Mutations at the interface between a nanobody and a chemoreceptor zinc-binding domain protein

The target is a chemoreceptor zinc-binding domain-containing protein from Aquificota, and the binder is a nanobody; residues are numbered sequentially along each chain.

Target sequence: MVDVKFYMAQHELYIKRLKRAIESRGDFAYKECCRDTKENCCAFGQTFYREIMPNLEEFPEPIREVILQIEKVHCEFHEIGKQIDSKNPDEALVKKMQDISLTLYQLLMKLERMLIGVEKV

Starting nanobody, the first reference: QVQLVESGGGLVRTGGSLRLSCAASGSINNLLIIKWYRQAPGLQREWIATILNQRYIEYASSVEGRFTGSRENEETVYLYLNNLEPEDTAVYYCEVFELSSSRRYWGQGTQVTVSS

Modelled complex:
Amino acid sequence: MVDVKFYMAQHELYIKRLKRAIESRGDFAYKECCRDTKENCCAFGQTFYREIMPNLEEFPEPIREVILQIEKVHCEFHEIGKQIDSKNPDEALVKKMQDISLTLYQLLMKLERMLIGVEKV
Amino acid sequence: QVQLVESGGGLVRTGGSLRLSCAASGSINNLLIIKWYRQAPGLQREWIATILNQRYIEYASSVEGRFTGSRENEETVYLYLNNLEPEDTAVYYCEVFELSSSRRYWGQGTQVTVSS
Repeated sequence: MVDVKFYMAQHELYIKRLKRAIESRGDFAYKECCRDTKENCCAFGQTFYREIMPNLEEFPEPIREVILQIEKVHCEFHEIGKQIDSKNPDEALVKKMQDISLTLYQLLMKLERMLIGVEKV
Repeated sequence: QVQLVESGGGLVRTGGSLRLSCAASGSINNLLIIKWYRQAPGLQREWIATILNQRYIEYASSVEGRFTGSRENEETVYLYLNNLEPEDTAVYYCEVFELSSSRRYWGQGTQVTVSS
């Protein structure tokens, strides 16, 4: 089953740890989104590329598009996150990371509503 | 084990209509994706529709506008075949894809024959 709440929880845990590292000027162990490499993957990416992406073509068109948007935004989140030096954070990059995170949440909520049939085309 | 039973096939004239149904037997859990395929004699099986729920249905271009899917509940789907042509003659199959297990279940098929 596509458990959208799992993906939301994994993203929330990661961004909370990143925000804490930024606040404390501490070290952070950045992860990959798992699209281009299978090493050092976040939990979101590990599950997404194991359970959703191999079955992408099973979904009808509007659903496939939202899944592809989630993939793109999730990987953008990790790419921006890796550019943030948690020990000397650039405020503009932190803001961009947070904006991308909000977009990812919105897409995940949209996917969940589409799967249960309450989201309009 | 889940078994699928297609029904509603038959002999109709060109321009006629039929309603196919796909009913599951047994317990099917989690999110299911239901697809319709057809296979004419000597040809490969052709995808014709994917039904996720009442709002998200995709059709092959060959049948869009003539065929309409509906899903009344998790266990029963319909495919309305309108404006049938001899080229629509085939055995029609439903497939249930159980996303959590990546398992597929197929029915035995129902014959549709369109006469001129």

Nothing here was measured in a laboratory: the structures and the effects on binding are all computational predictions.

Is the p.Leu52Trp variant predicted to strengthen or weaken binding to the target? It is predicted to weaken it, by a large margin, so the starting design remains the reference. Residue 52 is in CDR2, the nanobody's second binding loop. There Leu52 lies against Pro60, Ile63 and Leu115 of the target, a greasy setting. With Trp52 the model no longer settles on a dependable way of docking, so there are no new contacts to read. Perhaps the much larger side chain does not fit while the rest of the loop surface is unchanged.

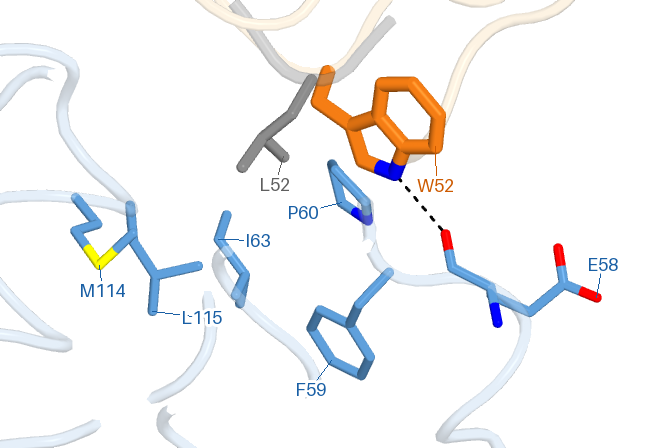
Close-up of p.Leu52Trp, with the old side chain in gray, the new one in orange and the target's residues, including Pro60, Ile63 and Leu115, in blue. Throughout, dashed lines are the polar contacts of just the one model drawn; the discussion ignores those that don't recur across predictions.

If the binder carried p.Tyr56Ser, would its binding to the target get stronger? No, it is predicted to stay about the same, and the reference is kept. Tyr56, also in CDR2, rests on the target's Pro62, Ile63 and Met114. The small Ser56 only grazes Pro60, Ile63 and Met114. Much of the packing disappears, yet the prediction hardly moves, and the contacts do not explain why the loss costs so little.

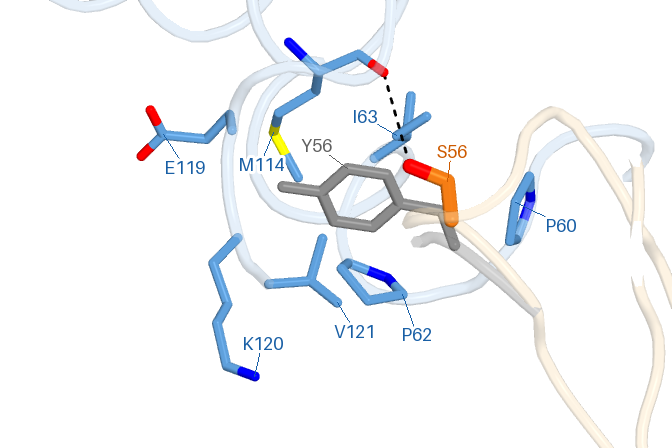
Close-up of p.Tyr56Ser beside target residues Pro60, Pro62, Ile63 and Met114.

When you have a moment, I would like to know how the p.Ile33Arg+p.Leu52Trp variant compares with the running best in its predicted affinity for the target. It outperforms the reference, and becomes the new one. In CDR1, Ile33 sits against the target's Glu58 and Phe59; Arg33 forms a salt bridge with Glu58 instead. Trp52 now lies against Phe59 and Pro60, and its side chain hydrogen-bonds to the backbone of Glu58. The whole pose shifts: the binder's Leu32 gains packing against Glu58 and Phe59, and the backbone of Asn30 bonds to that of Met1, while Lys35 gives up its own salt bridge with Glu58 and Thr50 leaves Pro60. Since Trp52 fares badly beside Ile33, the gain probably depends on the pairing, with Arg33 supplying a charge opposite to that of Glu58. Arg33 alone is not tested.

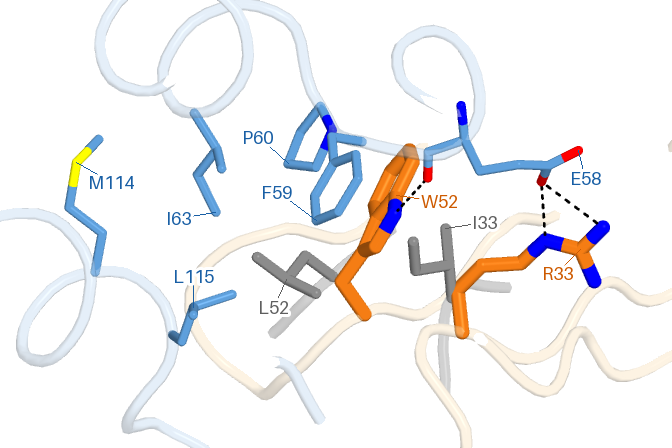
Close-up of p.Ile33Arg+p.Leu52Trp near target residues Glu58, Phe59 and Pro60.

Does p.Tyr56Phe confer improved recognition of the target? Yes, predicted recognition improves, and Phe56 joins the reference. The mutation removes a single hydroxyl group. Before and after, the ring lies against the same four target residues: Pro60, Pro62, Ile63 and Met114. The contact list therefore does not account for the gain. One possible reason is that a purely nonpolar ring suits these mostly nonpolar neighbors better than one carrying a polar group.

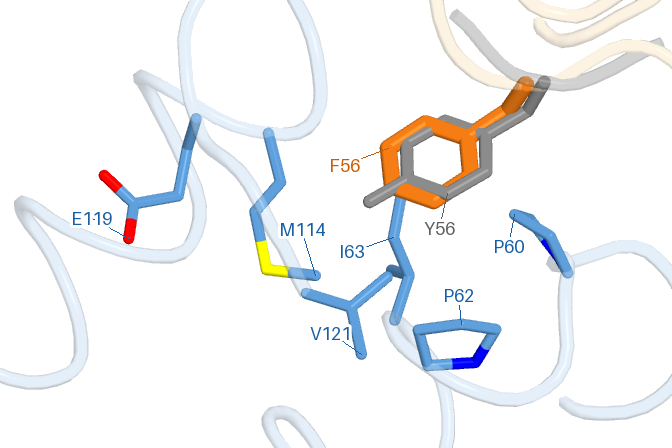
Close-up of p.Tyr56Phe beside target residues Pro60, Pro62, Ile63 and Met114.

Does p.Arg55Tyr+p.Phe97Ile impair binding of this binder to the target? Yes, predicted binding is badly impaired, and the reference stands. In CDR2, Arg55 makes only slight contact with the target's Gly117 and Lys120, whereas Tyr55 rests on Gly117 and Val118. In CDR3, the third loop, Phe97 covers Asn55 and Glu58 of the target; Ile97 keeps Glu58 but loses Asn55. Elsewhere, the binder's Phe56 loses Met114 and its Leu99 loses Phe59. The smaller, non-aromatic Ile97 may cover the target less well, but the two mutations arrive together and the blame cannot be divided.

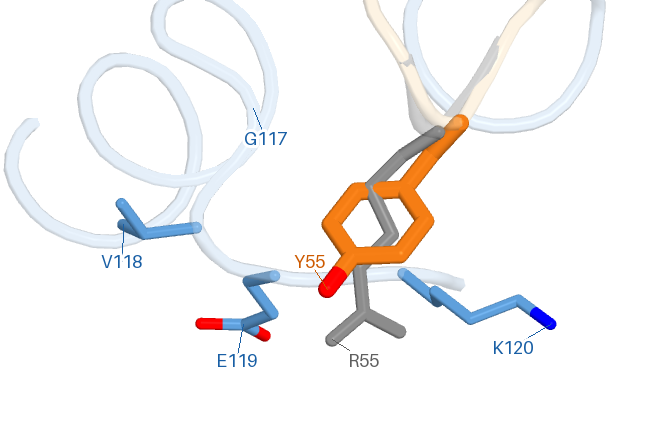
Close-up of p.Arg55Tyr near target residues Gly117, Val118, Glu119 and Lys120.

In terms of predicted binding, is the p.Phe97Asn+p.Ser100Tyr variant an improvement or a regression over the running best? A regression, and a large one, so nothing is carried forward. Both positions are in CDR3. Phe97 packs against the target's Asn55 and Glu58, while Ser100 has only a light touch on Glu51. With both changed, the model offers no docked arrangement it trusts. Asn97 gives up a nonpolar aromatic ring for a small polar group, which may matter, but Tyr100 also adds bulk and the pair cannot be separated.

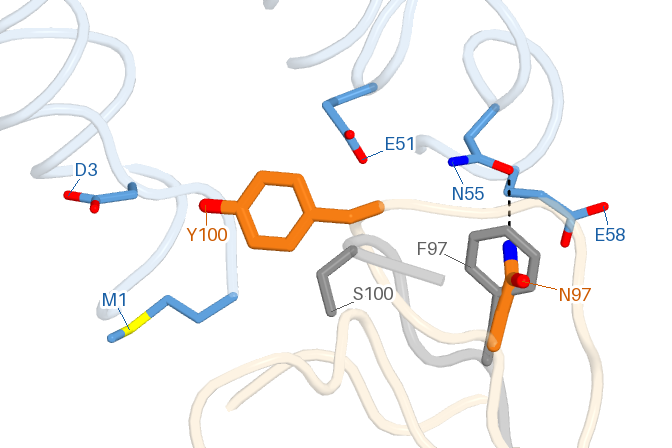
Close-up of p.Phe97Asn+p.Ser100Tyr around target residues Glu51, Asn55 and Glu58.

Is the p.Leu31Phe+p.Arg55Val variant predicted to strengthen or weaken binding to the target? It is predicted to strengthen it, and both mutations enter the reference. At CDR1 position 31, Leu and Phe alike make only marginal contact with the target's Met1. The clearer change is in CDR2: Arg55 has a slight hold on Gly117 and Lys120, while Val55 sits firmly against both, and the neighboring Phe56 gains contact with Lys120. Removing a positive charge from beside the target's positively charged Lys120 may help, though Phe31's share remains unknown.

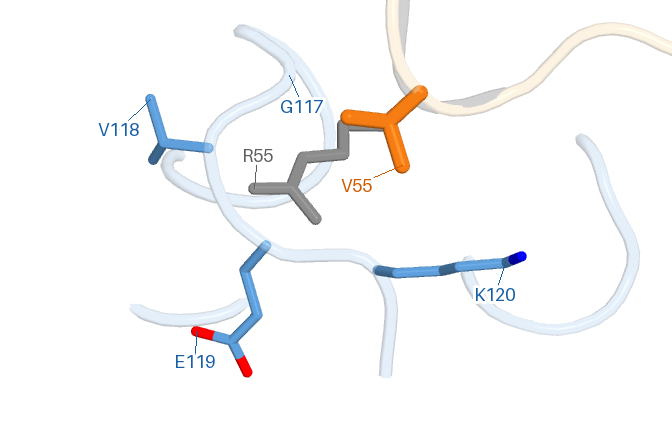
Close-up of p.Arg55Val near target residues Gly117 and Lys120.

If the binder carried p.Ser100Asn, would its binding to the target get stronger? No, the prediction is that it would stay about the same, and the reference keeps Ser100. Either side chain merely brushes the target's Glu51 from CDR3. Swapping one uncharged polar residue for a slightly larger one changes little at a place where the binder has so little hold.

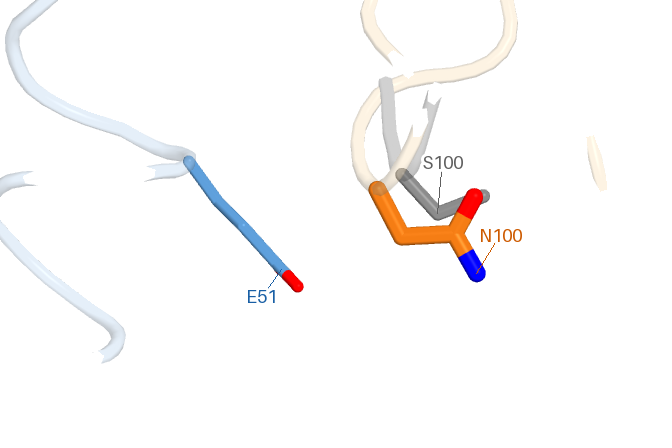
Close-up of p.Ser100Asn near target residue Glu51.

When you have a moment, I would like to know how the p.Phe56His+p.Ser100Ala variant compares with the running best in its predicted affinity for the target. It falls short of the reference, which is retained. Phe56 spans the target's Pro60, Pro62, Ile63, Met114 and Lys120; His56 keeps only Pro60 from that set and adds Val121. At position 100, Ala touches Glu51 as lightly as Ser does. The more polar His56 is the likelier cause, since it loses so much packing, but the pair is not split. Ser56, nearly neutral in the starting design, is a reminder that lost packing here does not always carry a visible cost.

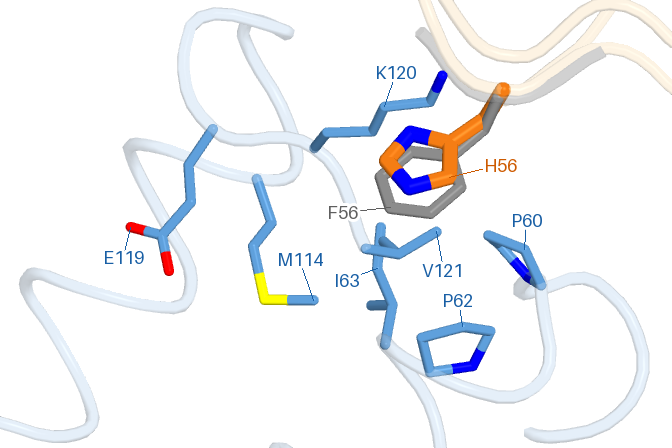
Close-up of p.Phe56His beside target residues Pro60, Pro62, Ile63, Met114 and Lys120.

Does p.Asn53Ser confer improved recognition of the target? No, predicted recognition worsens, and Asn53 stays. This CDR2 side chain hydrogen-bonds to the target's backbone at Met114 and Leu115 and rests on Gly117. Ser53 bonds to the backbone of Ile116 instead and lies against that residue. Around it, the binder's Trp52 loses its hydrogen bond to the backbone of Glu58, and Gln54 loses its own to the backbone of Gly117. Ser is shorter than Asn, and probably cannot hold the same set of backbone contacts.

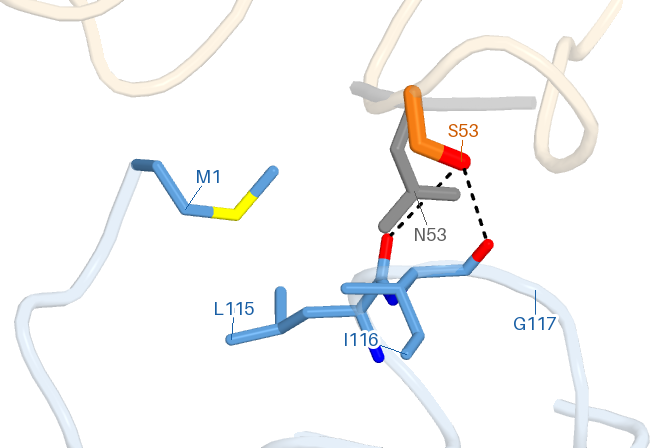
Close-up of p.Asn53Ser, with the old binder laid onto the new pose, near target residues Leu115, Ile116 and Gly117.

Does p.Arg33Ile+p.Trp52Leu impair binding of this binder to the target? Yes, it is predicted to impair it heavily, and the reference is unchanged. These mutations restore the starting residues at both positions. Ile33 again packs against the target's Glu58 and Phe59, Leu52 against Pro60 and Ile63, and the binder's Lys35 recovers its salt bridge with Glu58. In exchange, Trp52's contact with Phe59 and its hydrogen bond to the backbone of Glu58 are gone, as are Leu32's packing on Glu58 and Gln54's bond to Gly117. A salt bridge to Glu58 exists either way, so the charge pairing alone does not explain the drop. Arg33 and Trp52 seem to work as a set.

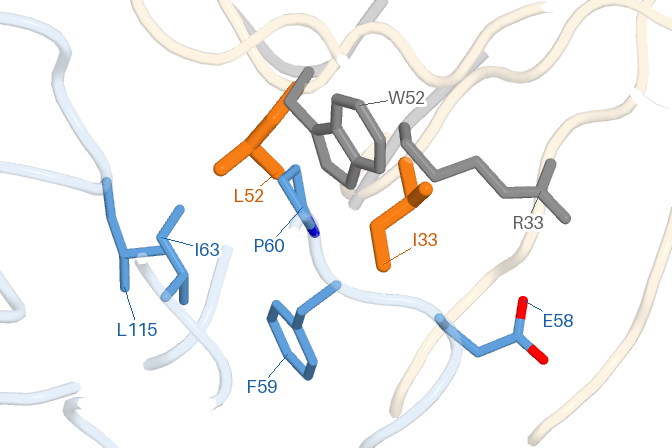
Close-up of p.Arg33Ile+p.Trp52Leu near target residues Glu58, Phe59, Pro60 and Ile63.

In terms of predicted binding, is the p.Leu32Gly+p.Ser102His variant an improvement or a regression over the running best? A regression, again large, and the reference holds. In CDR1, Leu32 lies against the target's Glu58 and Phe59; Gly32, with no side chain to offer, has only a faint contact with Met1. In CDR3, His102 preserves the hydrogen bond that Ser102 makes with Asn55. The lost packing at position 32 is the more visible damage, although this variant alone cannot clear His102.

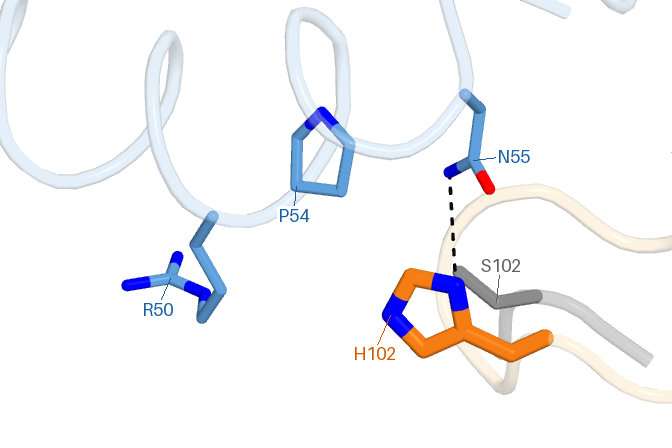
Close-up of p.Ser102His near target residues Arg50, Pro54 and Asn55.

Is the p.Asn29Met variant predicted to strengthen or weaken binding to the target? Neither; predicted binding stays about the same, and Asn29 is kept. This CDR1 position lies at the edge of the interface, where both the polar Asn and the nonpolar Met have at most a fleeting contact with the target's Met1. With so little contact to alter, a small effect is unsurprising.

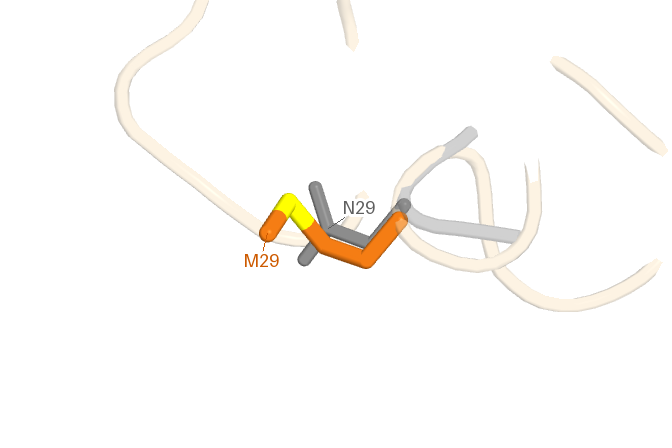
Close-up of p.Asn29Met, where no target residue is near enough to be drawn.

If the binder carried p.Trp52Val+p.Phe97His, would its binding to the target get stronger? No, it is predicted to weaken severely instead, so both aromatic residues remain in the reference. Trp52 packs on the target's Phe59 and Pro60 and bonds to the backbone of Glu58; Phe97 covers Asn55 and Glu58. Once they are replaced, no reliable docked structure emerges. Val52 is far smaller than Trp and His97 more polar than Phe, so either could contribute, and the result does not say which dominates.

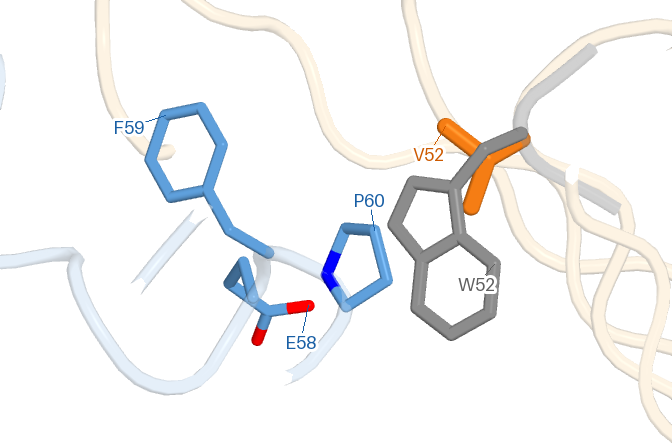
Close-up of p.Trp52Val, with the variant laid onto the earlier design's pose, near target residues Glu58, Phe59 and Pro60.

When you have a moment, I would like to know how the p.Val55Leu+p.Ser100Asp variant compares with the running best in its predicted affinity for the target. It matches the reference closely, and the reference does not change. Leu55 keeps Val55's contacts with Gly117 and Lys120 and reaches Val118 and Glu119 as well, but the extra contacts bring no visible gain. Asp100 still only skims the target's Glu51. Two negative charges might be expected to repel, but the contact is perhaps too slight to matter; a small gain and a small loss could also be cancelling.

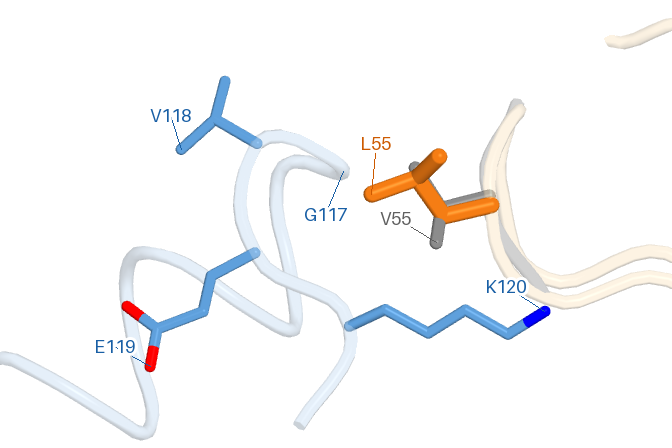
Close-up of p.Val55Leu near target residues Gly117, Val118, Glu119 and Lys120.

Does p.Leu32Ser confer improved recognition of the target? No, predicted recognition worsens greatly, and Leu32 stays. Leu32 packs on the target's Glu58 and Phe59, while Ser32 has only a weak contact with Glu58. The binder's Gln54 also loses its hydrogen bond to the backbone of Gly117. This variant changes position 32 alone, so here the loss does belong to that residue. A small polar side chain is probably a poor substitute for a nonpolar one beside Phe59.

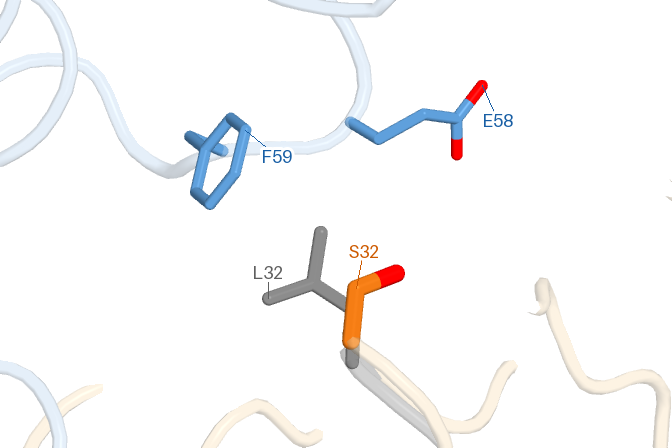
Close-up of p.Leu32Ser near target residues Glu58 and Phe59.

Does p.Arg33Asn+p.Leu99Asp impair binding of this binder to the target? Yes, predicted binding is severely impaired, and the reference remains. Arg33 holds the salt bridge with the target's Glu58, which an uncharged Asn cannot form. In CDR3, Leu99 nestles among Val2, Asn55 and Phe59, where the charged Asp99 is likely to be unwelcome. The model finds no trustworthy pose for the double variant, and the two effects cannot be told apart.

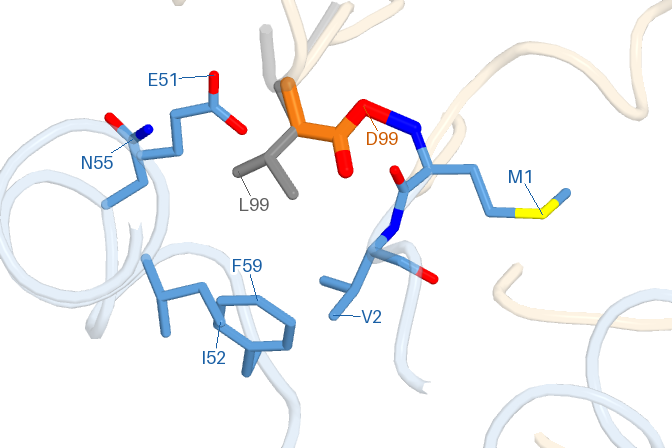
Close-up of p.Leu99Asp near target residues Val2, Asn55 and Phe59.

In terms of predicted binding, is the p.Trp52Lys variant an improvement or a regression over the running best? A regression, and a large one; Trp52 is kept. Lys52 could in principle be drawn to the target's Glu58, yet the model finds no dependable pose for it. What it lacks is the broad aromatic surface that Trp52 lays against Phe59 and Pro60, which probably matters more here than an added positive charge.

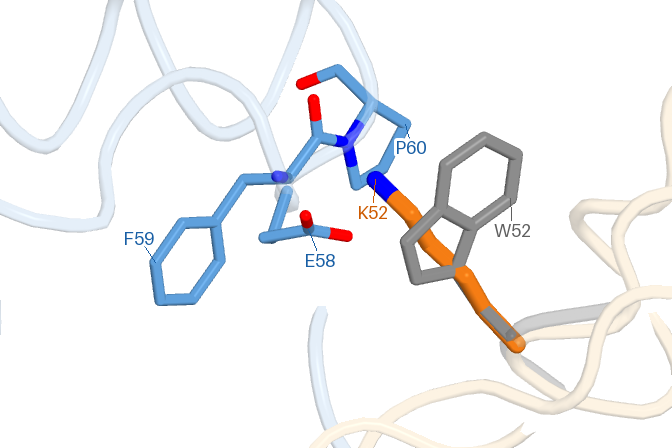
Close-up of p.Trp52Lys, with the variant laid onto the earlier design's pose, near target residues Glu58, Phe59 and Pro60.

The overall best is therefore the reference carrying p.Leu31Phe+p.Ile33Arg+p.Leu52Trp+p.Arg55Val+p.Tyr56Phe. It is predicted to bind far better than the starting design, and the model is confident in its interface.

Final nanobody: QVQLVESGGGLVRTGGSLRLSCAASGSINNFLRIKWYRQAPGLQREWIATIWNQVFIEYASSVEGRFTGSRENEETVYLYLNNLEPEDTAVYYCEVFELSSSRRYWGQGTQVTVSS

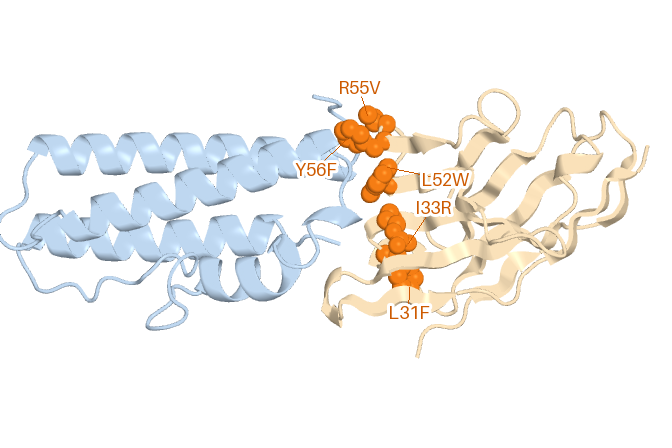
The whole final complex, with the target in pale blue, the binder in pale orange and the side chains that differ from the start shown as orange spheres.

What does this target want from a binder? The predictions favor a nonpolar surface around Phe59 and Pro60, combined with a positive charge facing Glu58. Leu32 and Trp52 supply much of that surface: Ser at 32 and Lys at 52 are each costly on their own. Trp52 is favored only together with Arg33, so the two are best treated as a pair. Arg104 also makes a salt bridge with Glu58, but it is never varied.

Along the target's 114 to 120 stretch, the predictions favor Asn at 53, to hold the backbone, and a modest nonpolar residue at 55, where Val and Leu do about equally well. At 56 they favor Phe over Tyr; His looks worse, though it is tested only alongside another change. In CDR3, Phe97 and Leu99 appear to want to stay nonpolar, but every change there comes paired with another, so that advice is tentative. Ser102 keeps a hydrogen bond to Asn55, and its replacement is likewise never tested alone. Positions 29 and 100 contact little and tolerate some changes without visible gain.

The things to avoid are small or polar replacements at 32, loss of the aromatic ring at 52, and changing one member of the 33 and 52 pair without considering the other. More contacts do not guarantee a better prediction, and only experiments can show whether any of these designs binds.